# Substitutions in a nanobody against ejaculatory bulb-specific protein 3-like

The target is ejaculatory bulb-specific protein 3-like, from Apidae.

Target sequence: MRYSCIALITLSLLAWVYGEELYSDKYDYIDADDILSNDRLREQYYKCFMDTGPCVTPDSKFMREHILEAIATKCKKCTEKQKTSLNKVADYYAANDPEKWEALIQKVVMDFKDMAGSSDA

Starting nanobody, numbered sequentially along the chain: EVQLQASGGGLVQPGGSLRLSCAASGIDSDFITMSWYRQAPGKQREVVATISSTGSTKYQDSVEGRFTISRDMAKNTVYLQMNSLKPEDTAVYFCNALDLLLGPQHYWGQGTQVTVSS

Backbone model:
Amino acid sequence: MRYSCIALITLSLLAWVYGEELYSDKYDYIDADDILSNDRLREQYYKCFMDTGPCVTPDSKFMREHILEAIATKCKKCTEKQKTSLNKVADYYAANDPEKWEALIQKVVMDFKDMAGSSDA
Amino acid sequence: EVQLQASGGGLVQPGGSLRLSCAASGIDSDFITMSWYRQAPGKQREVVATISSTGSTKYQDSVEGRFTISRDMAKNTVYLQMNSLKPEDTAVYFCNALDLLLGPQHYWGQGTQVTVSS
């Protein structure tokens, strides 16, 4: 009986270790196209990710928390909806404002480098 | 290693057609924008057509309506169907892959010559 429970728990943990550990799907109901098509809302999210404005919604805070790792790993831990959403965001900026996209990617790279430097301290 | 293999160029008469192909290897197709560029003698390399991983396309004004870019995600291959070719389309054509996520990085294929001459 205890070994059956342990076996079920260890199988779940192995799934987590082998990359079934995806980001939470709590905000997957959000449609990236709705954000991207609204100039004010799109800019608000962009400023949140750039740390030049507040992350005022729970979903933007969640996205900001994960966006460094998502970009660095090419969305390895993303749900399919999150992967599609990041593709849409990247495509929008590549087509409409590539300089803002380059600035965001550079910011993500610099934040990752700053984290590595802090861990040395 | 990322490799882009472009093919399909050649000599064609004005009004003719060619189809260019570019097979990509060593990269995933996700988060990659594929483009065709061209460079005519004595001119700077210019973008001709672009297609995103979600299928969105954009064309240089001078080729819109005549050229069609398409992409086979499973084969990781991009195509340029060039119709109603003009002498002004004579150039070396290059395929390009842009990785949007890990610092914008362009990967270039070797060019394929397109010559439109009567």

Every structure and every verdict on binding here comes from computation, not from experiment.

## Step 1: F31N

With F31N, the binder likely ranks far below the starting design, which serves as the first reference. In CDR1, F31 lies against target C75, K83, L86 and N87, and its backbone hydrogen-bonds to N87. The variant cannot be placed reliably on the target. A small polar amide is probably a poor replacement for a ring that covers so much surface, including the hydrocarbon stem of a lysine.

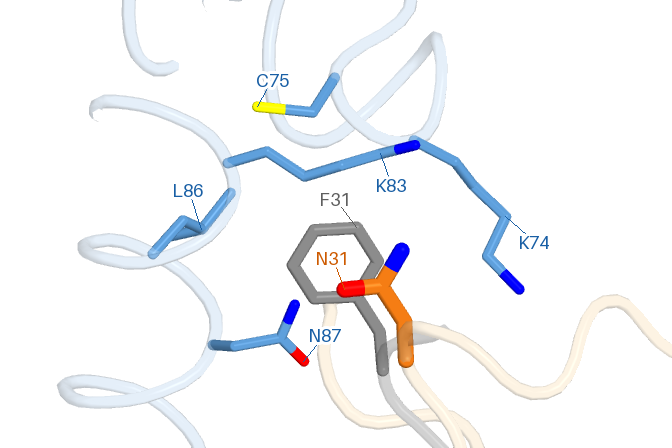
F31N overlaid on the reference pose, with the old side chain gray, the new one orange, and target K74, C75, K83, L86 and N87 blue. Dashes in these pictures mark polar contacts in a single prediction; the discussion ignores those that don't recur across predictions.

## Step 2: F31R and T54H

Together, F31R and T54H are a large loss for predicted binding. Arginine puts a flexible positive side chain where the ring met target K83. In CDR2, histidine replaces a threonine that rests on target N87 and hydrogen-bonds to D91. No dependable arrangement of the complex emerges. Charge repulsion and crowding are both plausible, but the effects of the two substitutions cannot be separated.

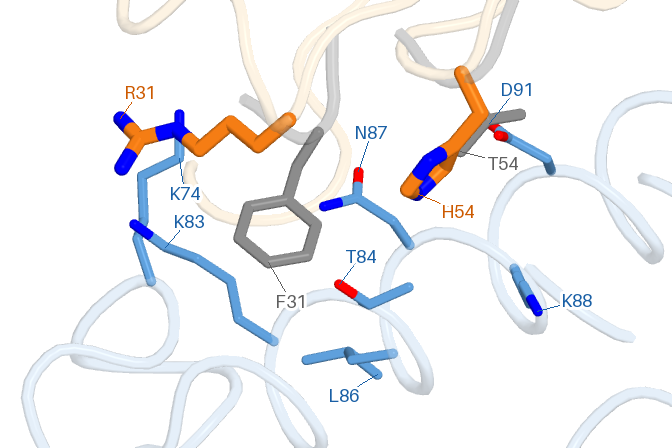
F31R and T54H overlaid on the reference pose, near target K83, L86, N87, K88 and D91.

## Step 3: T54A and L101N

After T54A and L101N, the binder is expected to hold the target much more loosely than the reference does. Alanine lacks the hydroxyl that binder T54 offers to target D91, while asparagine replaces a CDR3 leucine nestled among target I71, K74 and L86. The new contacts are uncertain, and the loss could reflect the missing hydrogen bond, the missing hydrophobic packing or both.

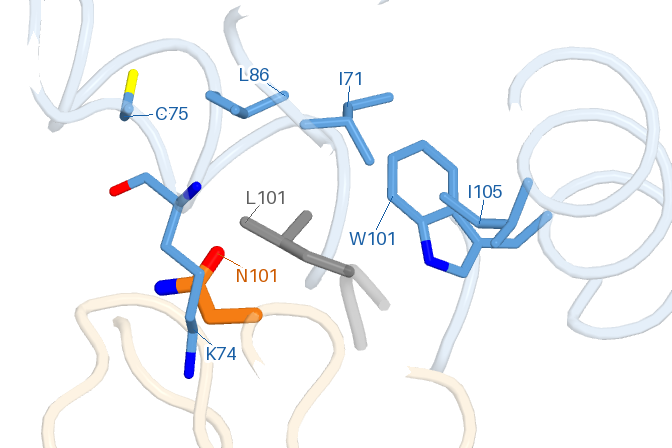
L101N overlaid on the reference pose, among target I71, K74, L86 and W101.

## Step 4: L101V

If L101V is made, the binder is predicted to bind worse. Valine is still hydrophobic, but it is shorter than leucine and branches closer to the backbone. It may fail to span target I71, K74 and L86, although the modelled complex is too uncertain to show this. Nonpolar character alone seems insufficient here.

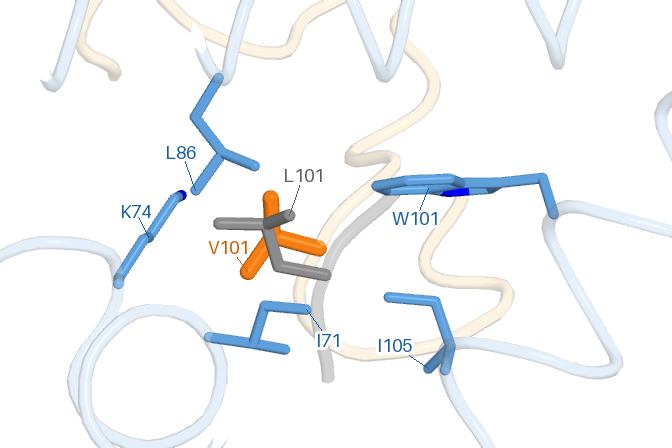
L101V beside target I71, K74, L86, W101 and I105.

## Step 5: L102P

L102P seems to hurt predicted binding. In the reference, this CDR3 leucine leans on target A72 and K74; with proline, the binder finds no well-defined position. Proline has less reach, restricts the backbone and removes an amide hydrogen, so it may cost both packing and loop shape. The starting design remains the reference.

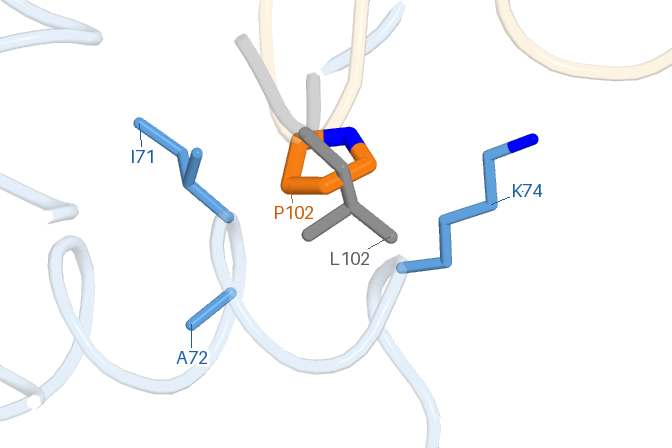
L102P beside target I71, A72 and K74.

## Step 6: L102W

With L102W, the binder is predicted to rank above the reference. Tryptophan keeps the packing against target A72 and K74 and adds a hydrogen bond to the backbone of I71. Its indole combines a broad nonpolar face with an NH donor, which a leucine side chain lacks, and that pairing probably suits this patch. L102W is carried forward in the new reference.

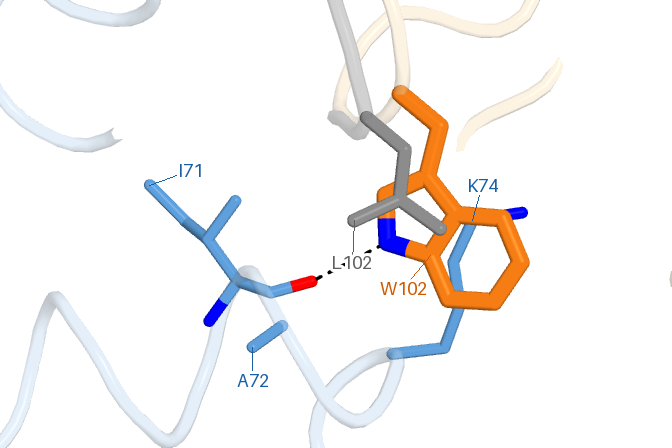
L102W beside target I71, A72 and K74.

## Step 7: F31N and S53A

The combination of F31N and S53A is a heavy loss for modelled binding. It removes the binder's F31 ring, which now touches target K74 as well as C75, K83, L86 and N87, and the CDR2 serine hydroxyl that bonds to N87. The variant has no trustworthy placement. Step 1 suggests that F31N could account for the loss, which leaves the effect of S53A open.

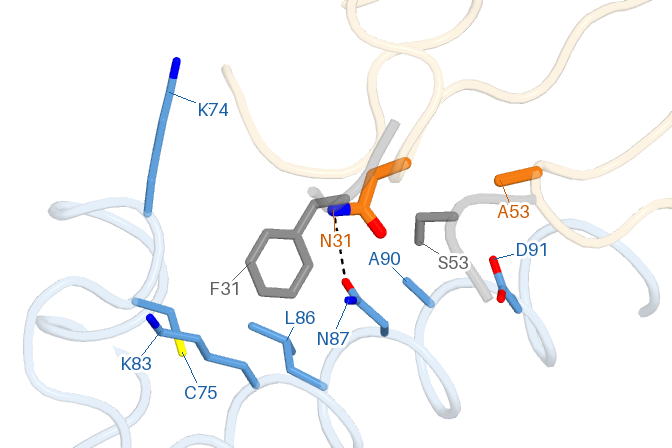
F31N and S53A near target C75, K83, L86, N87 and D91.

## Step 8: S52G and S53A

After S52G and S53A, the binder is predicted to grip the target far more tightly than the reference does. Beforehand, binder S52 hydrogen-bonds to target D91, and binder S53 to target N87. Both bonds disappear. G52 only grazes D91, but A53 now bonds to it through the backbone. Binder T54 gains its own backbone bond to D91 and packing against target K88, while binder D30 gains a hydrogen bond to N87.

The smaller side chains may let CDR2 settle against the target helix, where backbone amides can engage the aspartate. Neither substitution can be credited alone, and both join L102W in the new reference.

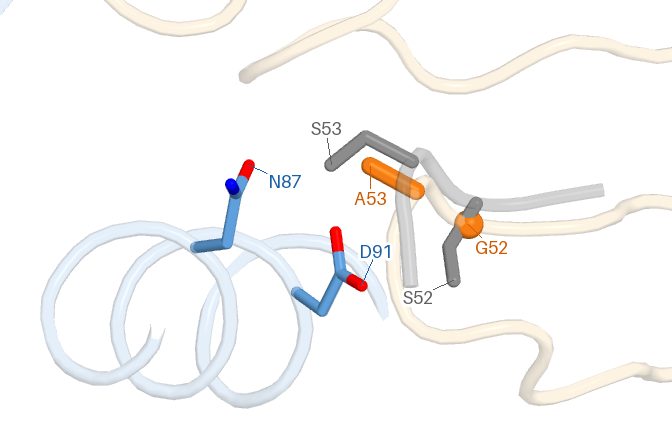
S52G and S53A beside target N87 and D91.

## Step 9: T33K and T54S

If T33K and T54S are made, the binder is expected to bind much worse. In CDR1, T33 lightly brushes target D91 and A94, and the lysine finds no stable partner despite the nearby acid. Binder S54 keeps the hydrogen bonds to D91 but stops packing against it.

Elsewhere, binder A53 gains contact with target N87, but binder D30 loses its bond to that residue, and binder L100 loses packing against target A94 and W101. The spread of these changes suggests that the pair shifts how the whole binder sits.

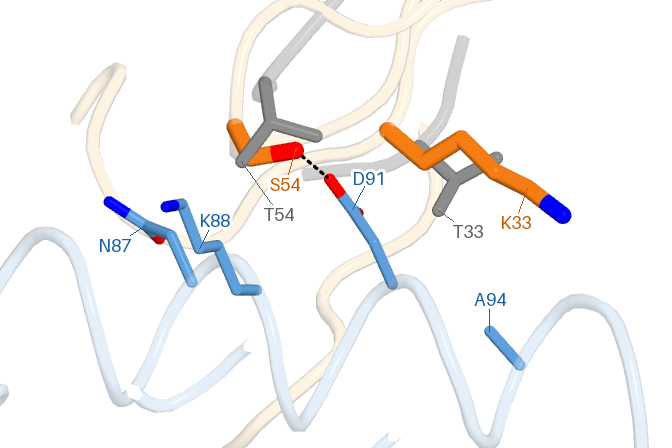
T33K and T54S near target N87, K88, D91 and A94.

## Step 10: L101Y and W102Q

L101Y with W102Q seems to hurt predicted binding badly. Binder L101 touches target I71, K74 and W101 in the reference. Tyrosine retains these contacts, reaches target L86 and A90, and hydrogen-bonds to L86 and N87. Next to it, glutamine keeps only target K74, giving up the tryptophan's contact with A72 and its bond to I71.

CDR1 also suffers: D30 and F31 lose their bonds to target N87, and F31 leaves target L86. Tyrosine may be competing with that loop for the same surface, though removing the indole could matter as much. New contacts at one position need not improve the whole interface.

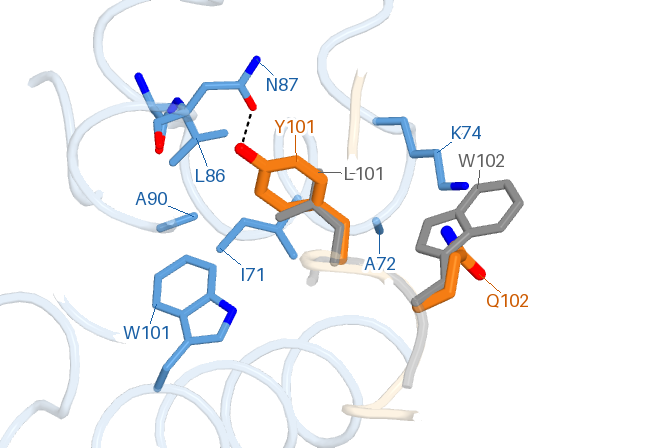
L101Y and W102Q among target I71, A72, K74, L86, N87 and W101.

## Step 11: F31N

With F31N alone, the binder likely ranks far below the current reference. Without the ring that spans target K74, C75, K83, L86 and N87, no convincing complex is modelled. The improvements in CDR2 and CDR3 apparently do not relieve the dependence on this CDR1 anchor.

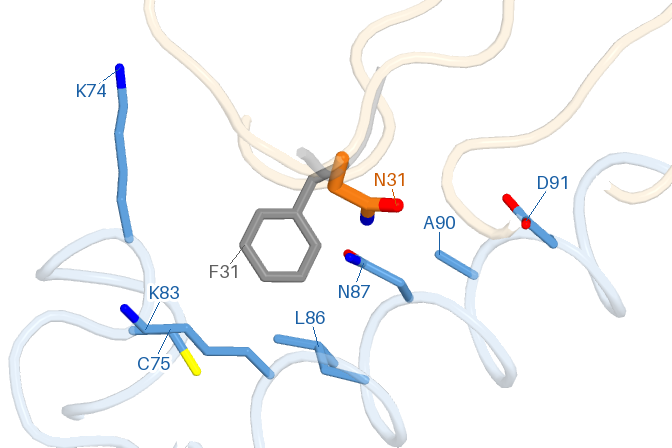
F31N near target K74, C75, K83, L86 and N87.

## Step 12: D30E

D30E is a large loss for computed binding. The CDR1 aspartate hydrogen-bonds to target N87, and glutamate carries the same charge one methylene farther out. That extra length may spoil the geometry, but the variant's position is unresolved, and the known contact does not explain so large an effect.

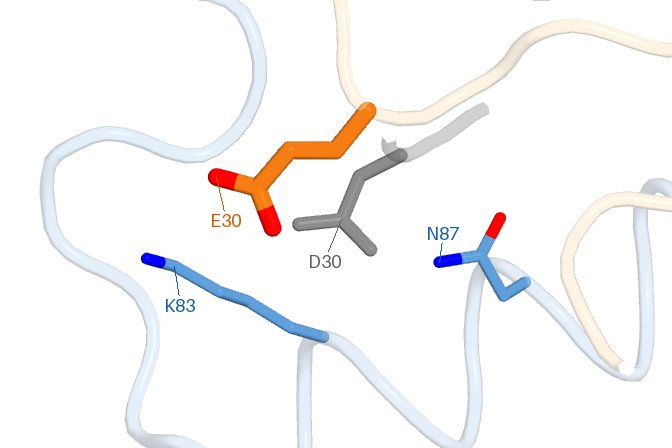
D30E beside target K83 and N87.

## Step 13: T54S and G103D

After T54S and G103D, the binder's predicted hold is far looser than that of the reference. Serine preserves the threonine's contacts with target N87, K88 and D91. In CDR3, G103 skims target I105, whereas aspartate makes no lasting contact. The adjacent binder W102 picks up target V109 but loses its bond to the I71 backbone. This points toward a disturbed CDR3, although the pair does not isolate the cause.

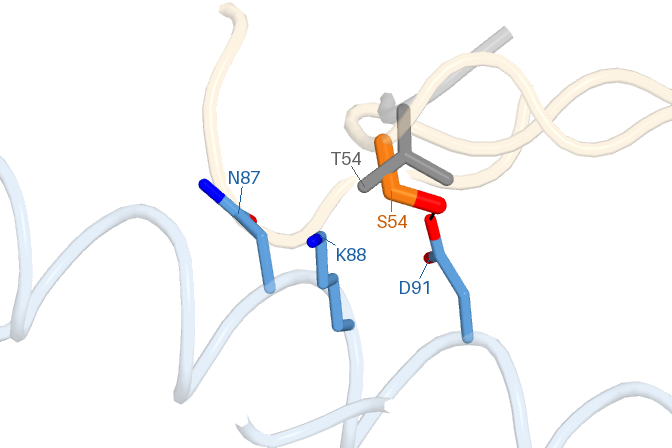
T54S beside target N87, K88 and D91.

## Step 14: F31N and T33K

If F31N and T33K are made, the binder is predicted to bind far worse. CDR1 gives up its aromatic packing and acquires a long charged side chain where threonine only just reached target D91 and A94. The new contacts cannot be assigned. Since F31N is so damaging alone, little can be concluded about the lysine.

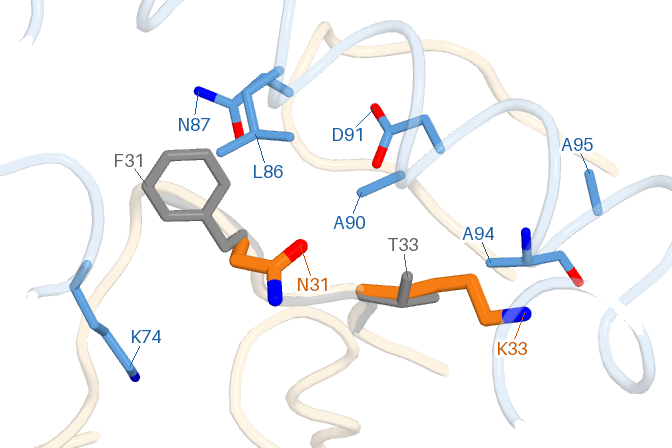
F31N and T33K overlaid on the reference pose, near target L86, N87, D91 and A94.

## Step 15: F31N and W102S

F31N with W102S appears to hurt modelled binding severely. Both of the binder's aromatic rings touching target K74 become small polar groups, and the binder has no clear seat on the target. Serine can donate a hydrogen bond, but it is probably too short to replace the indole at target I71 and A72. Its own cost is obscured by F31N.

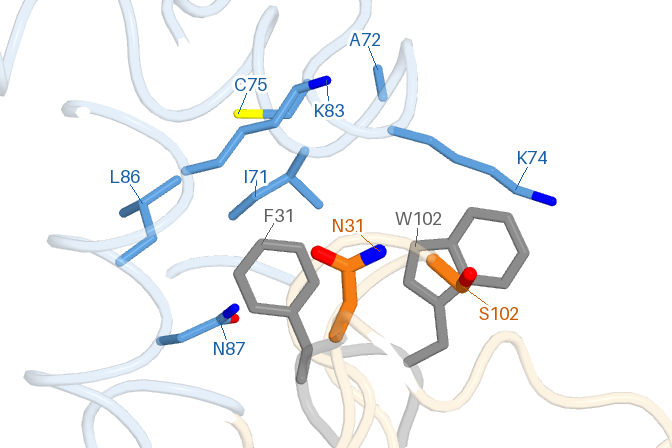
F31N and W102S near target I71, A72, K74, L86 and N87.

## Step 16: G103D

With G103D alone, the binder is predicted to fall far below the reference. The glycine scarcely meets target I105, yet replacing it leaves the binding arrangement in doubt, so lost contact is an unlikely explanation. CDR3 may need backbone angles that favor glycine, or may tolerate a charge here poorly. This substitution could account for the loss in step 13 without any contribution from T54S.

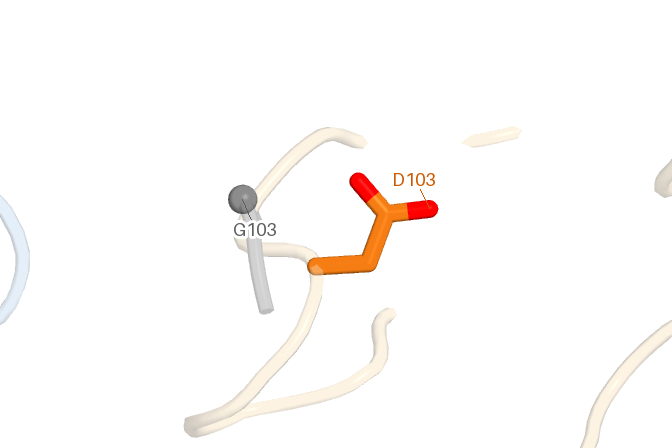
G103D, with no target residue close enough to be drawn.

## Step 17: F31N and T54S

Pairing F31N with T54S is a major loss for predicted binding. Serine retains a hydroxyl that could bond to target D91, but the ring covering target C75, K83 and L86 is gone, and the complex cannot be modelled with confidence. The result matches every other F31N variant and says little about serine.

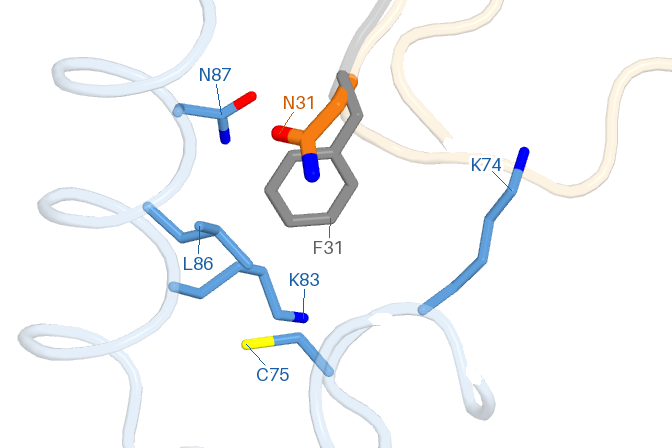
F31N overlaid on the reference pose, near target K74, C75, K83, L86 and N87.

## Step 18: W102I

After W102I, the binder is expected to hold on more loosely than the reference does. Isoleucine makes only glancing contact with target I71 and A72, losing the packing against K74 and the hydrogen bond to the I71 backbone. As in step 6, the indole seems to supply a breadth and a donor that an aliphatic side chain cannot.

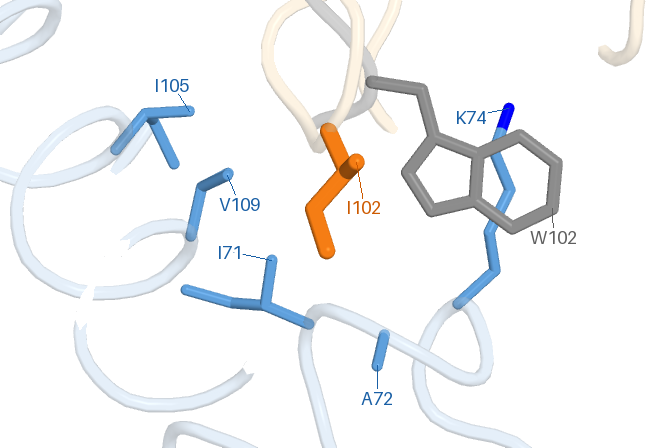
W102I near target I71, A72, K74, I105 and V109.

## The resulting design

The best design overall is the reference established in step 8, carrying S52G, S53A and L102W. It is predicted to bind far better than the starting nanobody, and its interface is modelled with confidence.

Final sequence: EVQLQASGGGLVQPGGSLRLSCAASGIDSDFITMSWYRQAPGKQREVVATIGATGSTKYQDSVEGRFTISRDMAKNTVYLQMNSLKPEDTAVYFCNALDLLWGPQHYWGQGTQVTVSS

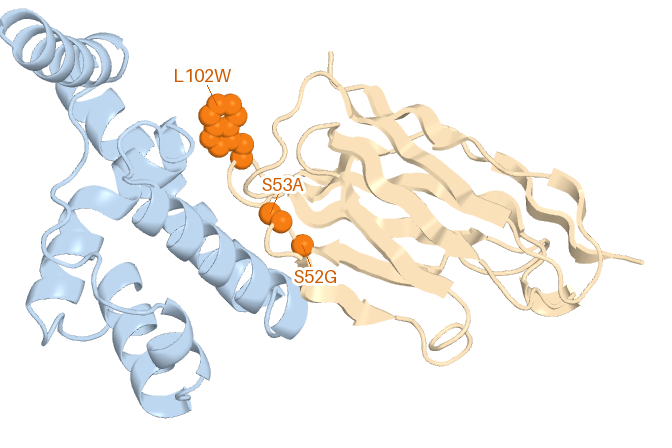
The whole final complex, with the target pale blue, the binder pale orange, and S52G, S53A and L102W as orange spheres.

## What this target wants from a binder

The predictions favor two aromatic anchors on the binder: phenylalanine at 31, against target K74, C75, K83, L86 and N87, and tryptophan at 102, covering target A72 and K74 while bonding to the I71 backbone. Leucine is the best residue tried at binder position 101.

Around target N87 and D91, they favor compact residues. Binder G52 and A53 together accompany new backbone bonds to D91, binder T54 adds packing and a hydroxyl, and aspartate is preferred to glutamate at binder position 30. In CDR3, D99 forms a salt bridge with target K74, L100 rests on target A90, A94 and W101, and P104 meets target I105, though alternatives at these positions are untested.

On the binder, the predictions argue against asparagine at 31, valine at 101, proline or an aliphatic side chain at 102, and aspartate in place of G103. Lysine at 33 and tyrosine at 101 appear only in unfavorable pairs, so they are suspect, but their individual effects are unknown.